The target is a DUF3006 domain-containing protein from Bacillaceae.

Target sequence: MVKGVLDRIVDQHKAVILVESLGKEFVIDTAQLPLTSIEGTWFIIKMEGNTIKSIDIDHEQTSNAKQSIAEKMQKLRGNKKSSRFKRGER

Starting binder sequence: SPRRRAKLRELARPLLEPPARSDPVALVEAVFESLGRDPELERRVRELVVRADFARRERFPPADAPPLSPEEREAEARRFADELLERARRAQ

Folding the sequences together gives this model.
């Protein structure tokens, strides 16, 4: 079994999955993704030869990666999320 | 403007990483929140996303052959970048 991540979706139906342990990208139809998959979702992948046999969400790694990215974004943006009281009245 | 271009490089450096290691929509939102949104900035951000896609393809070649032609690959990357910028427009 190997780990992969949904790097991007292209043309609304092509899921590009990066598998660092193999040093390769795989392209599958988004219909083959587990429900709730989005860019940045990590997977546990069972390979059969050069073919993806099964793909399941790695919830722990997805959550950890999401948290790490959110921390970087908070640092980048500062306090922008709390600026709703600057809304115009007119 | 040279000042905006320098700031863009600083704020958008994570766009040069794979999307899997960034939240590219949120990142583009943050860029436009900081610098304003105009056609020049959009073009520069789009170019950065496309460039990152090409760099990523060199690091992680396709498992299957034949790969996309250079023209198809560029068109695919541009469509992804356009979708990304459109998704980020909702934050403006």
């Amino acid at each position: 079994m190997v780990k992969g991540v949904l790097d991007r979706i292209v043309d609304q139906h092509k899921a590009v999955i990066l598998v660092e342990s193999l040093g390769k990208e795989f392209v599958i139809d988004t219909a083959q993704l587990p429900l709730t998959s989005i860019e940045g979702t990590w997977f546990i992948i069972k390979m059969e030869g050069n073919t993806i046999k099964s793909i399941d969400i790695d919830h722990e790694q997805t959550s950890n990666a999401k948290q790490s990215i959110a921390e970087k974004m908070q640092k980048l943006r500062g306090n922008k999320k709390s600026s709703r009281f600057k809304r115009g009245e007119r | 403007s040279p000042r905006r271009r320098a700031k863009l490089r600083e704020l958008a450096r994570p766009l040069l990483e794979p999307p899997a290691r960034s939240d590219p929509v949120a990142l583009v939102e943050a860029v436009f929140e900081s610098l304003g949104r105009d056609p020049e900035l959009e073009r520069r951000v789009r170019e950065l996303v496309v460039r990152a896609d090409f760099a990523r393809r060199e690091r992680f070649p396709p498992a299957d052959a034949p790969p996309l032609s250079p023209e198809e690959r560029e068109a695919e990357a541009r469509r992804f970048a356009d979708e990304l910028l459109e998704r980020a427009r909702r934050a403006q």

All structures and effects described here come from computational prediction, and none has been confirmed by experiment.

## Three tyrosines and a glutamate

The starting binder is the first template, the best design so far on which substitutions are made. What happens with R to Y at position 21, L to Y at 35, D to Y at 53 and R to E at 79? Binder R21, D53 and R79 form salt bridges with target E20, R8 and D11, respectively, while L35 has no steady contact.

The combination is predicted to weaken binding. The binder shifts, and the tyrosines at best graze the target. Losing those salt bridges with little in return is a likely cause.

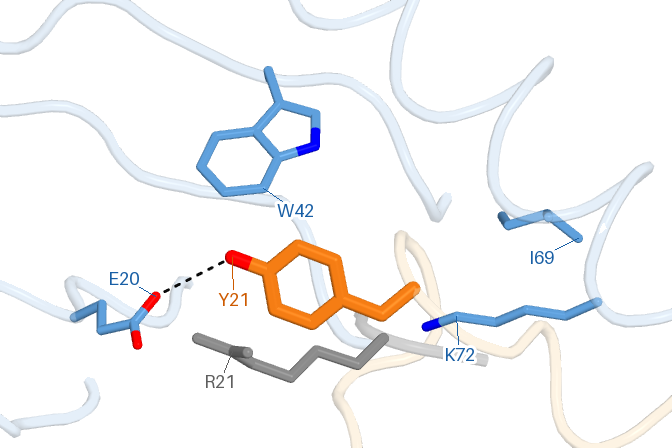
R to Y at position 21 near target E20, I69 and K72, with the old side chain gray, the new one orange and target residues blue. The close-ups each come from a single predicted structure, whose polar contacts are dashed; some don't hold up in repeat predictions, and the text doesn't count them.

## Four hydrophobic side chains

How does the binder fare with R to L at position 21, A to Y at 26, P to M at 62 and E to F at 76? Its R21 and E76 pair with target E20 and K14, A26 rests against target M73, and P62 brushes target K24 and E25.

A large loss is predicted, and no reliable binding arrangement emerges. Lost charge pairs or crowding at position 26 could be responsible.

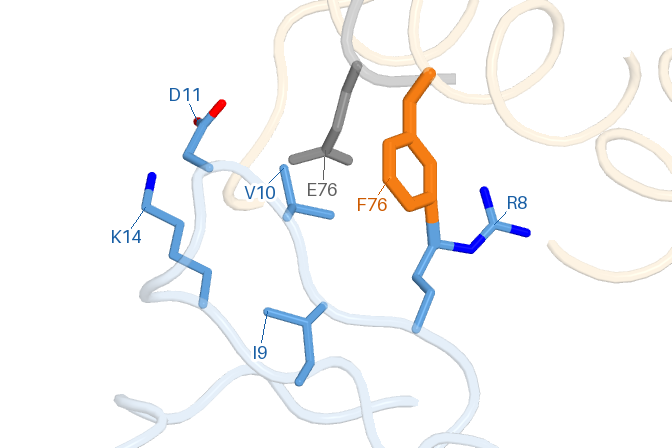
E to F at position 76, with target V10, D11 and K14.

## Both loops and nearby helices

Consider A to E at position 20, R to L at 21, R to K at 56 and A to I at 63. Binder A20 touches target V5 and D7, R21 and R56 pair with target E20 and D7, and A63 lies against target K24 and F26. What is the net effect?

The set is predicted to be tolerated, without improving on the template. In a shifted pose, binder E20 pairs with target K72, K56 keeps the bridge to D7, and I63 also reaches N50 while retaining a backbone hydrogen bond to E25. These contacts may offset the lost bridge at position 21.

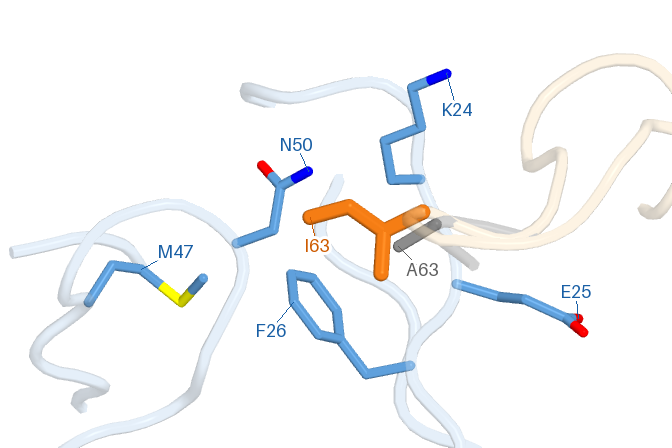
A to I at position 63, with target K24, E25, F26 and N50.

## Valine and tryptophan

What follows from S to V at position 22 and E to W at 76? Binder S22 only skims target I69, while E76 touches target V10 and pairs with K14.

This design is expected to be a weaker binder. W76 spreads over target V10, K14, V16 and V27, but the salt bridge disappears, as does the hydrogen bond from binder A20 to target D7. The added packing apparently fails to replace these polar contacts.

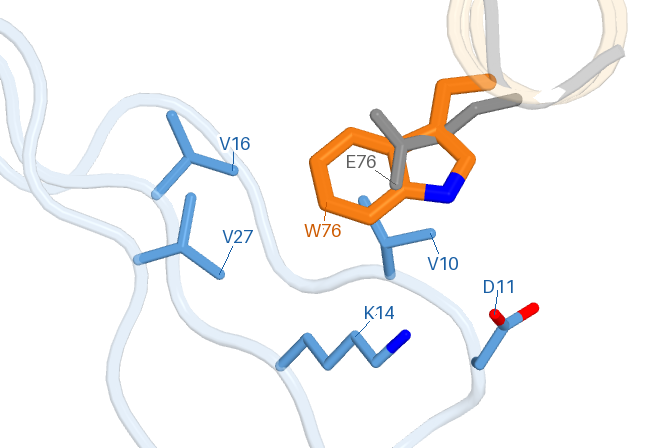
E to W at position 76, with target V10, K14, V16 and V27.

## Position 20

Binder A20 sits in a loop, touching target V5 and hydrogen bonding through its backbone to D7. What does A to V at position 20 do alone?

It is predicted to weaken binding. The pose shifts, bringing V20 against target L18, and binder R21 and L27 lose their contacts with target E20 and M73. The branched side chain may not fit the original arrangement.

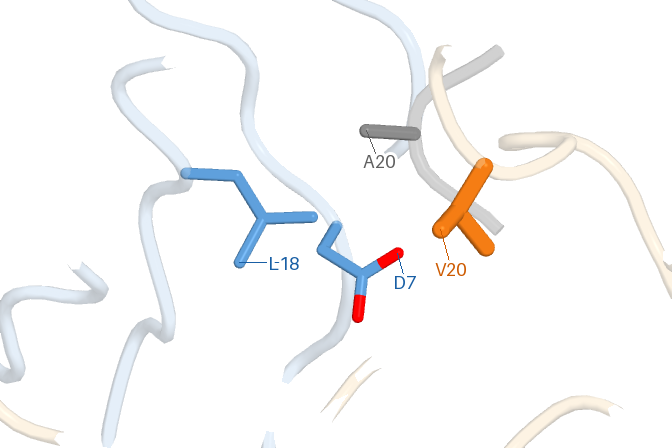
A to V at position 20, with target D7 and L18.

## Two prolines and two alanines

What if A to V at position 20 comes with P to L at 14, P to Y at 18 and A to V at 55? Binder A20 touches target V5 and D7, P18 touches target L18, and neither P14 nor A55 has a steady partner.

Together they are predicted to strengthen binding, and this design becomes the template. In a shifted pose, L14 packs against target K72 and L76, V20 meets W42, Y18 grazes E20, and V55 makes no lasting contact. Leucine's new hold on the target helix is a plausible contributor. Since valine at 20 is unfavorable alone, the gain seems to depend on its companions.

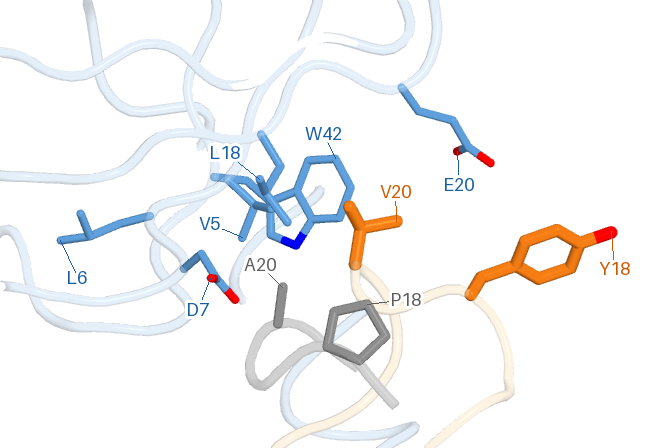
A to V at position 20 and P to Y at 18, with target V5, L18, E20 and W42.

## Position 24

Binder P24, early in the second helix, has no steady contact with the target. Does P to H at position 24 matter?

The substitution is predicted to be advantageous and joins the template. H24 makes no steady contact either, but binder Y18 now hydrogen bonds to target S68 and packs against I69 and K72. The effect is probably indirect, perhaps because removing proline lets the helix and preceding loop settle differently.

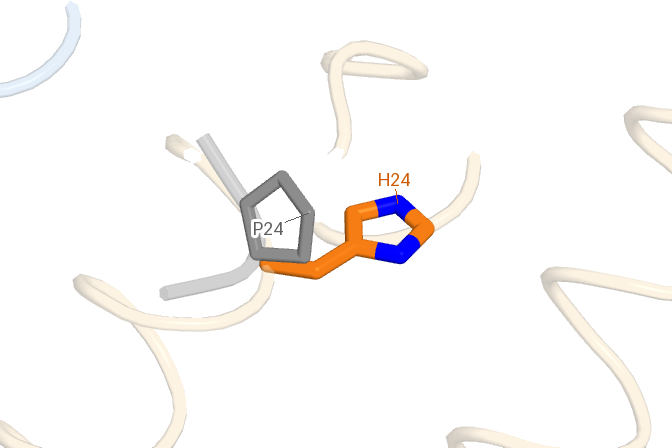
P to H at position 24, with no target residue close enough to be drawn.

## Four charged side chains

Binder L14 lies against target K72 and L76, V20 against V5, A26 against M73, and A30 against M73, L76 and R77. What comes of L to E at position 14, V to E at 20, A to E at 26 and A to R at 30?

The design is expected to be a far weaker binder, and its placement on the target is uncertain. Burying charges against M73 and L76 would probably be costly, although no single substitution can be blamed.

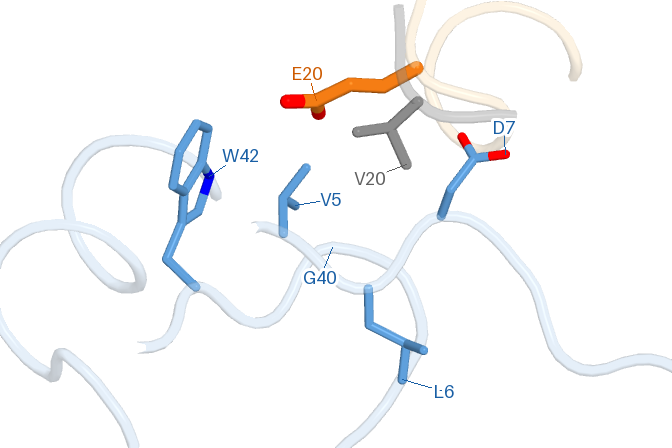
V to E at position 20, with target V5, D7 and W42.

## Positions 18 and 27

What is the effect of Y to F at position 18 with L to E at 27? Binder Y18 hydrogen bonds to target S68 and touches I69 and K72, while L27 packs against target I69 and L76.

The pair is predicted to be very damaging. F18, lacking a hydroxyl, turns up beside target E20 and W42, and E27 touches only L76. Either the lost hydrogen bond or a carboxylate on a hydrophobic surface could explain the result.

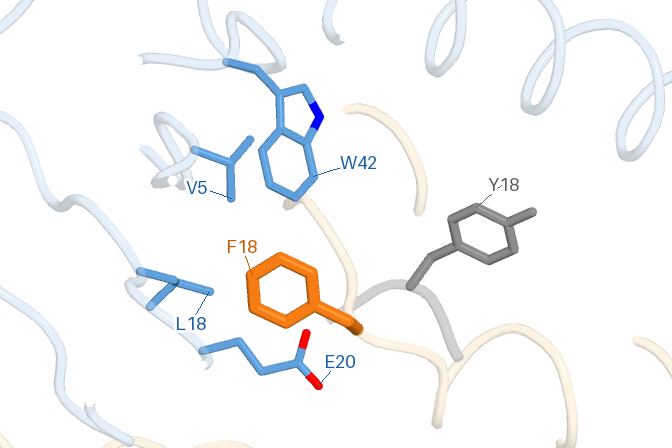
Y to F at position 18, with target E20 and W42.

## Positions 26 and 59

Binder A26 rests on target M73, and R59 forms a salt bridge with target E20. How do A to E at position 26 and R to G at 59 change things?

They bring a large predicted loss. E26 still lies against M73, an unlikely partner for a charge, while G59 gives up the bridge and only brushes target G23. Glycine may also loosen the binder's third helix.

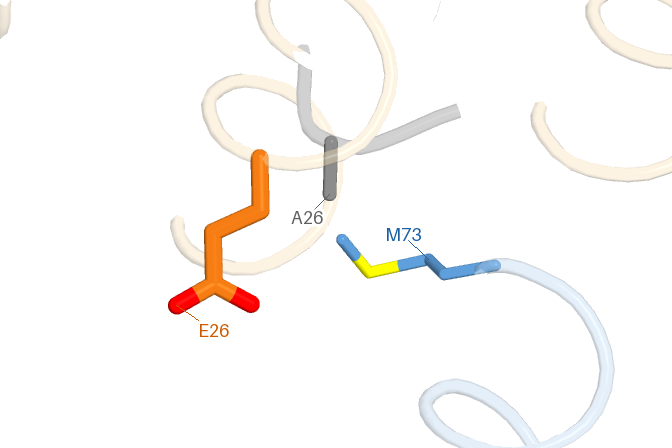
A to E at position 26, with target M73.

## Positions 23 and 27

What about D to Q at position 23 and L to R at 27? Both binder residues pack against target I69, and L27 also reaches L76.

Binding is predicted to weaken sharply. Q23 makes only glancing contacts, R27 moves onto target M73, and binder A30 and E33 lose packing against M73 and R77. With the earlier glutamate, this suggests that position 27 suits neither charge, though both were tried alongside another substitution.

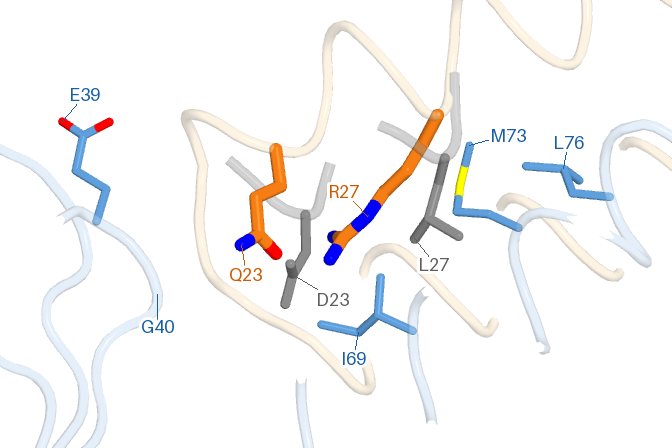
L to R at position 27 and D to Q at 23, with target I69, M73 and L76.

## Two arginines

Binder R56 pairs with target D7 but also lies near the positive R8, and binder R79 has no steady contact in this template. Where do R to T at position 56 and R to E at 79 lead?

They yield a predicted gain, and both enter the template. Neither new residue holds a steady contact, but binder R57 takes over the bridge to target D7, and P62 packs against target E25. Less positive charge near R8 may help, though the two substitutions' effects cannot be separated.

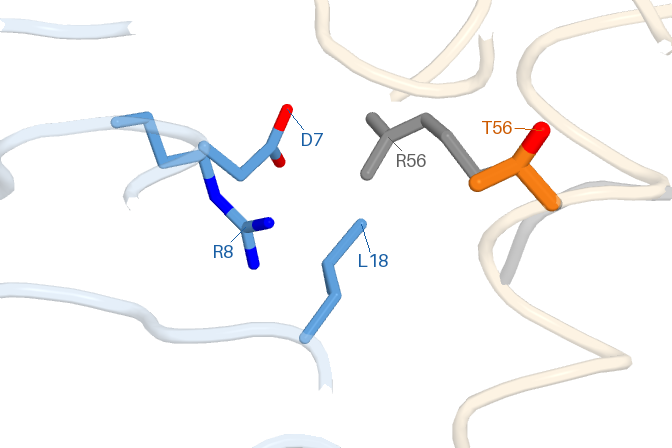
R to T at position 56, with target D7, R8 and L18.

## Positions 35 and 64

What results from L to R at position 35 and D to Y at 64? Binder L35 has no steady target contact, and D64 just grazes target N50.

This design is expected to bind much more weakly, with no dependable pose. The old residues' sparse contacts do not explain so large an effect.

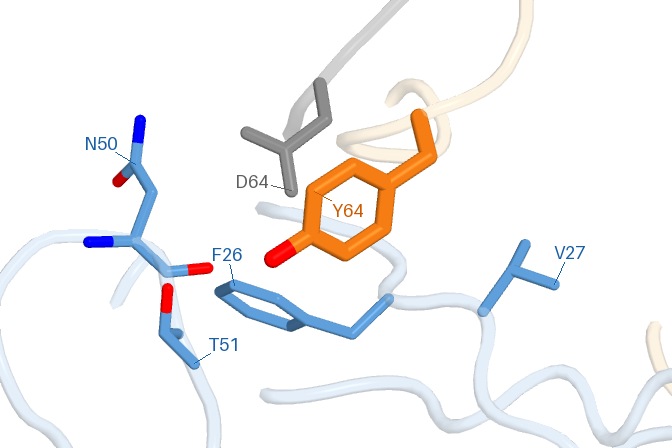
D to Y at position 64, with target F26 and N50.

## Positions 21 and 30

Binder R21 now hydrogen bonds through its backbone to target D7 and packs against R8, while A30 fits against target M73 and L76. How does the interface respond to R to Q at position 21 and A to R at 30?

A steep loss is predicted, and the binder finds no convincing placement. Both designs with arginine at 30 fare this way, which suggests that the site wants something small and nonpolar, although glutamine may contribute here.

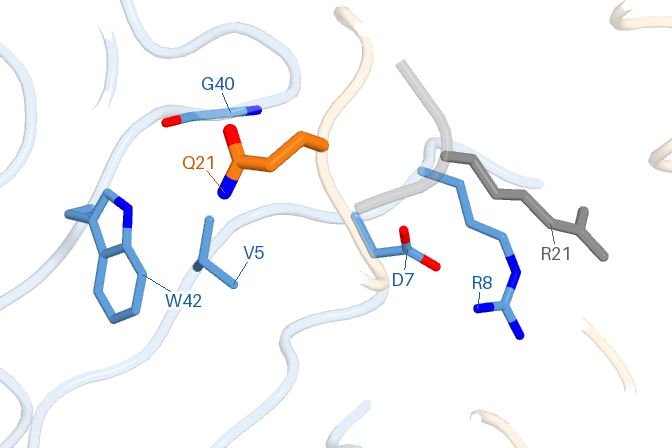
R to Q at position 21, with target D7 and R8.

## Position 4

Binder R4, in the first helix, has no steady target partner. What does R to M at position 4 do?

It is predicted to leave binding about the same, and the template is kept. Methionine finds no partner either, consistent with a position outside the interface.

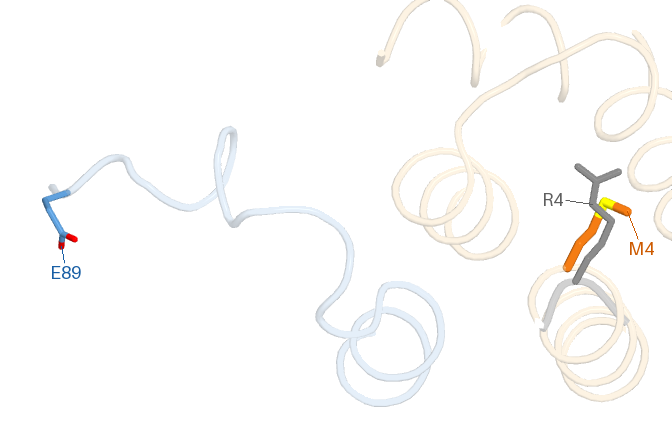
R to M at position 4, with target E89.

## Position 64

Does D to S at position 64 make a difference, given the light contact between binder D64 and target N50?

The substitution is predicted to be tolerated, but is not carried forward. Serine grazes N50 too, so the charge seems dispensable. A hydrogen bond from binder S34 to target R77 disappears at little apparent cost.

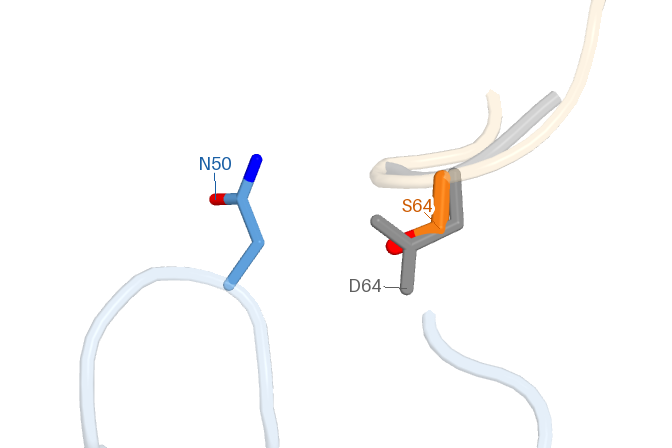
D to S at position 64, with target N50.

## Position 35

Binder L35, in the second helix, has no steady contact with the target. What happens with L to K at position 35 alone?

The substitution is predicted to be severely damaging, leaving no trustworthy pose. Target contacts do not account for this. Leucine may support the binder's own fold, which would also fit the losses in the designs with arginine or tyrosine here.

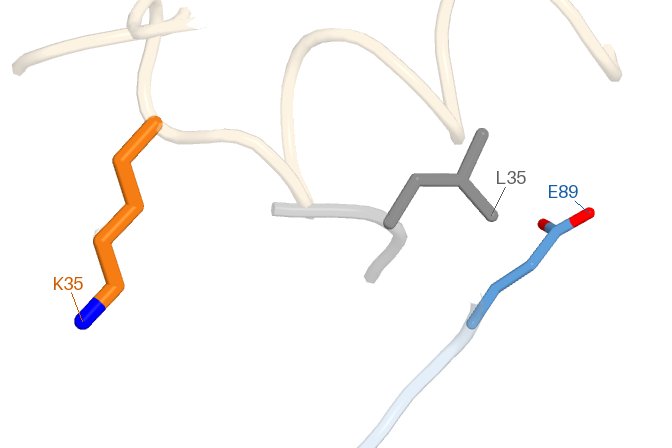
L to K at position 35, with target E89.

## What the predictions favor

The best design is the template that gained T56 and E79, and it also carries L14, Y18, V20, H24 and V55. Its interface is confidently modelled, and it is expected to be a far stronger binder than the starting design.

Final binder sequence: SPRRRAKLRELARLLLEYPVRSDHVALVEAVFESLGRDPELERRVRELVVRADFVTRERFPPADAPPLSPEEREAEAREFADELLERARRAQ

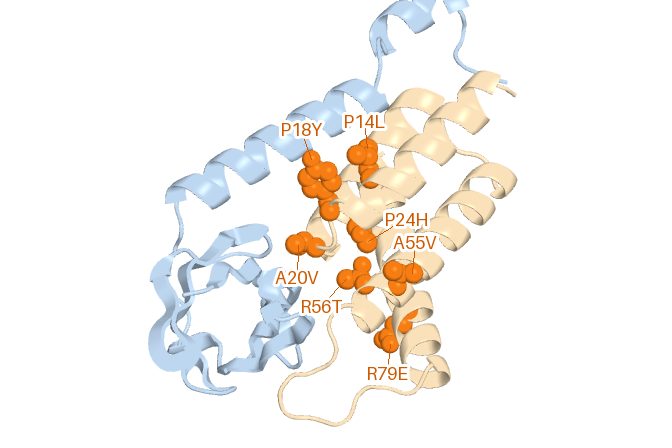
The final complex, with the target pale blue, the binder pale orange and side chains that differ from the start as orange spheres.

Against the target helix bearing I69, M73 and L76, the predictions favor nonpolar binder residues: leucines at 14 and 27, alanines at 26 and 30, and valine at 31. Polar contacts border this patch, with binder Y18 hydrogen bonding to target S68 and binder E33 pairing with R77.

On the target's strands, they favor binder F60 packed against L18 and its neighbors, with the backbones of P61 and A63 hydrogen bonded to E25. Binder R57 and R59 supply positive partners for target D7 and E20, while V20 and R21 lie against target V5 and R8.

The predictions argue against adding charges at binder positions 26, 27 and 30, though each was tested only in combination. Away from the interface, they favor histidine over proline at 24 and keeping leucine at 35, so even a residue with no target contact needs care.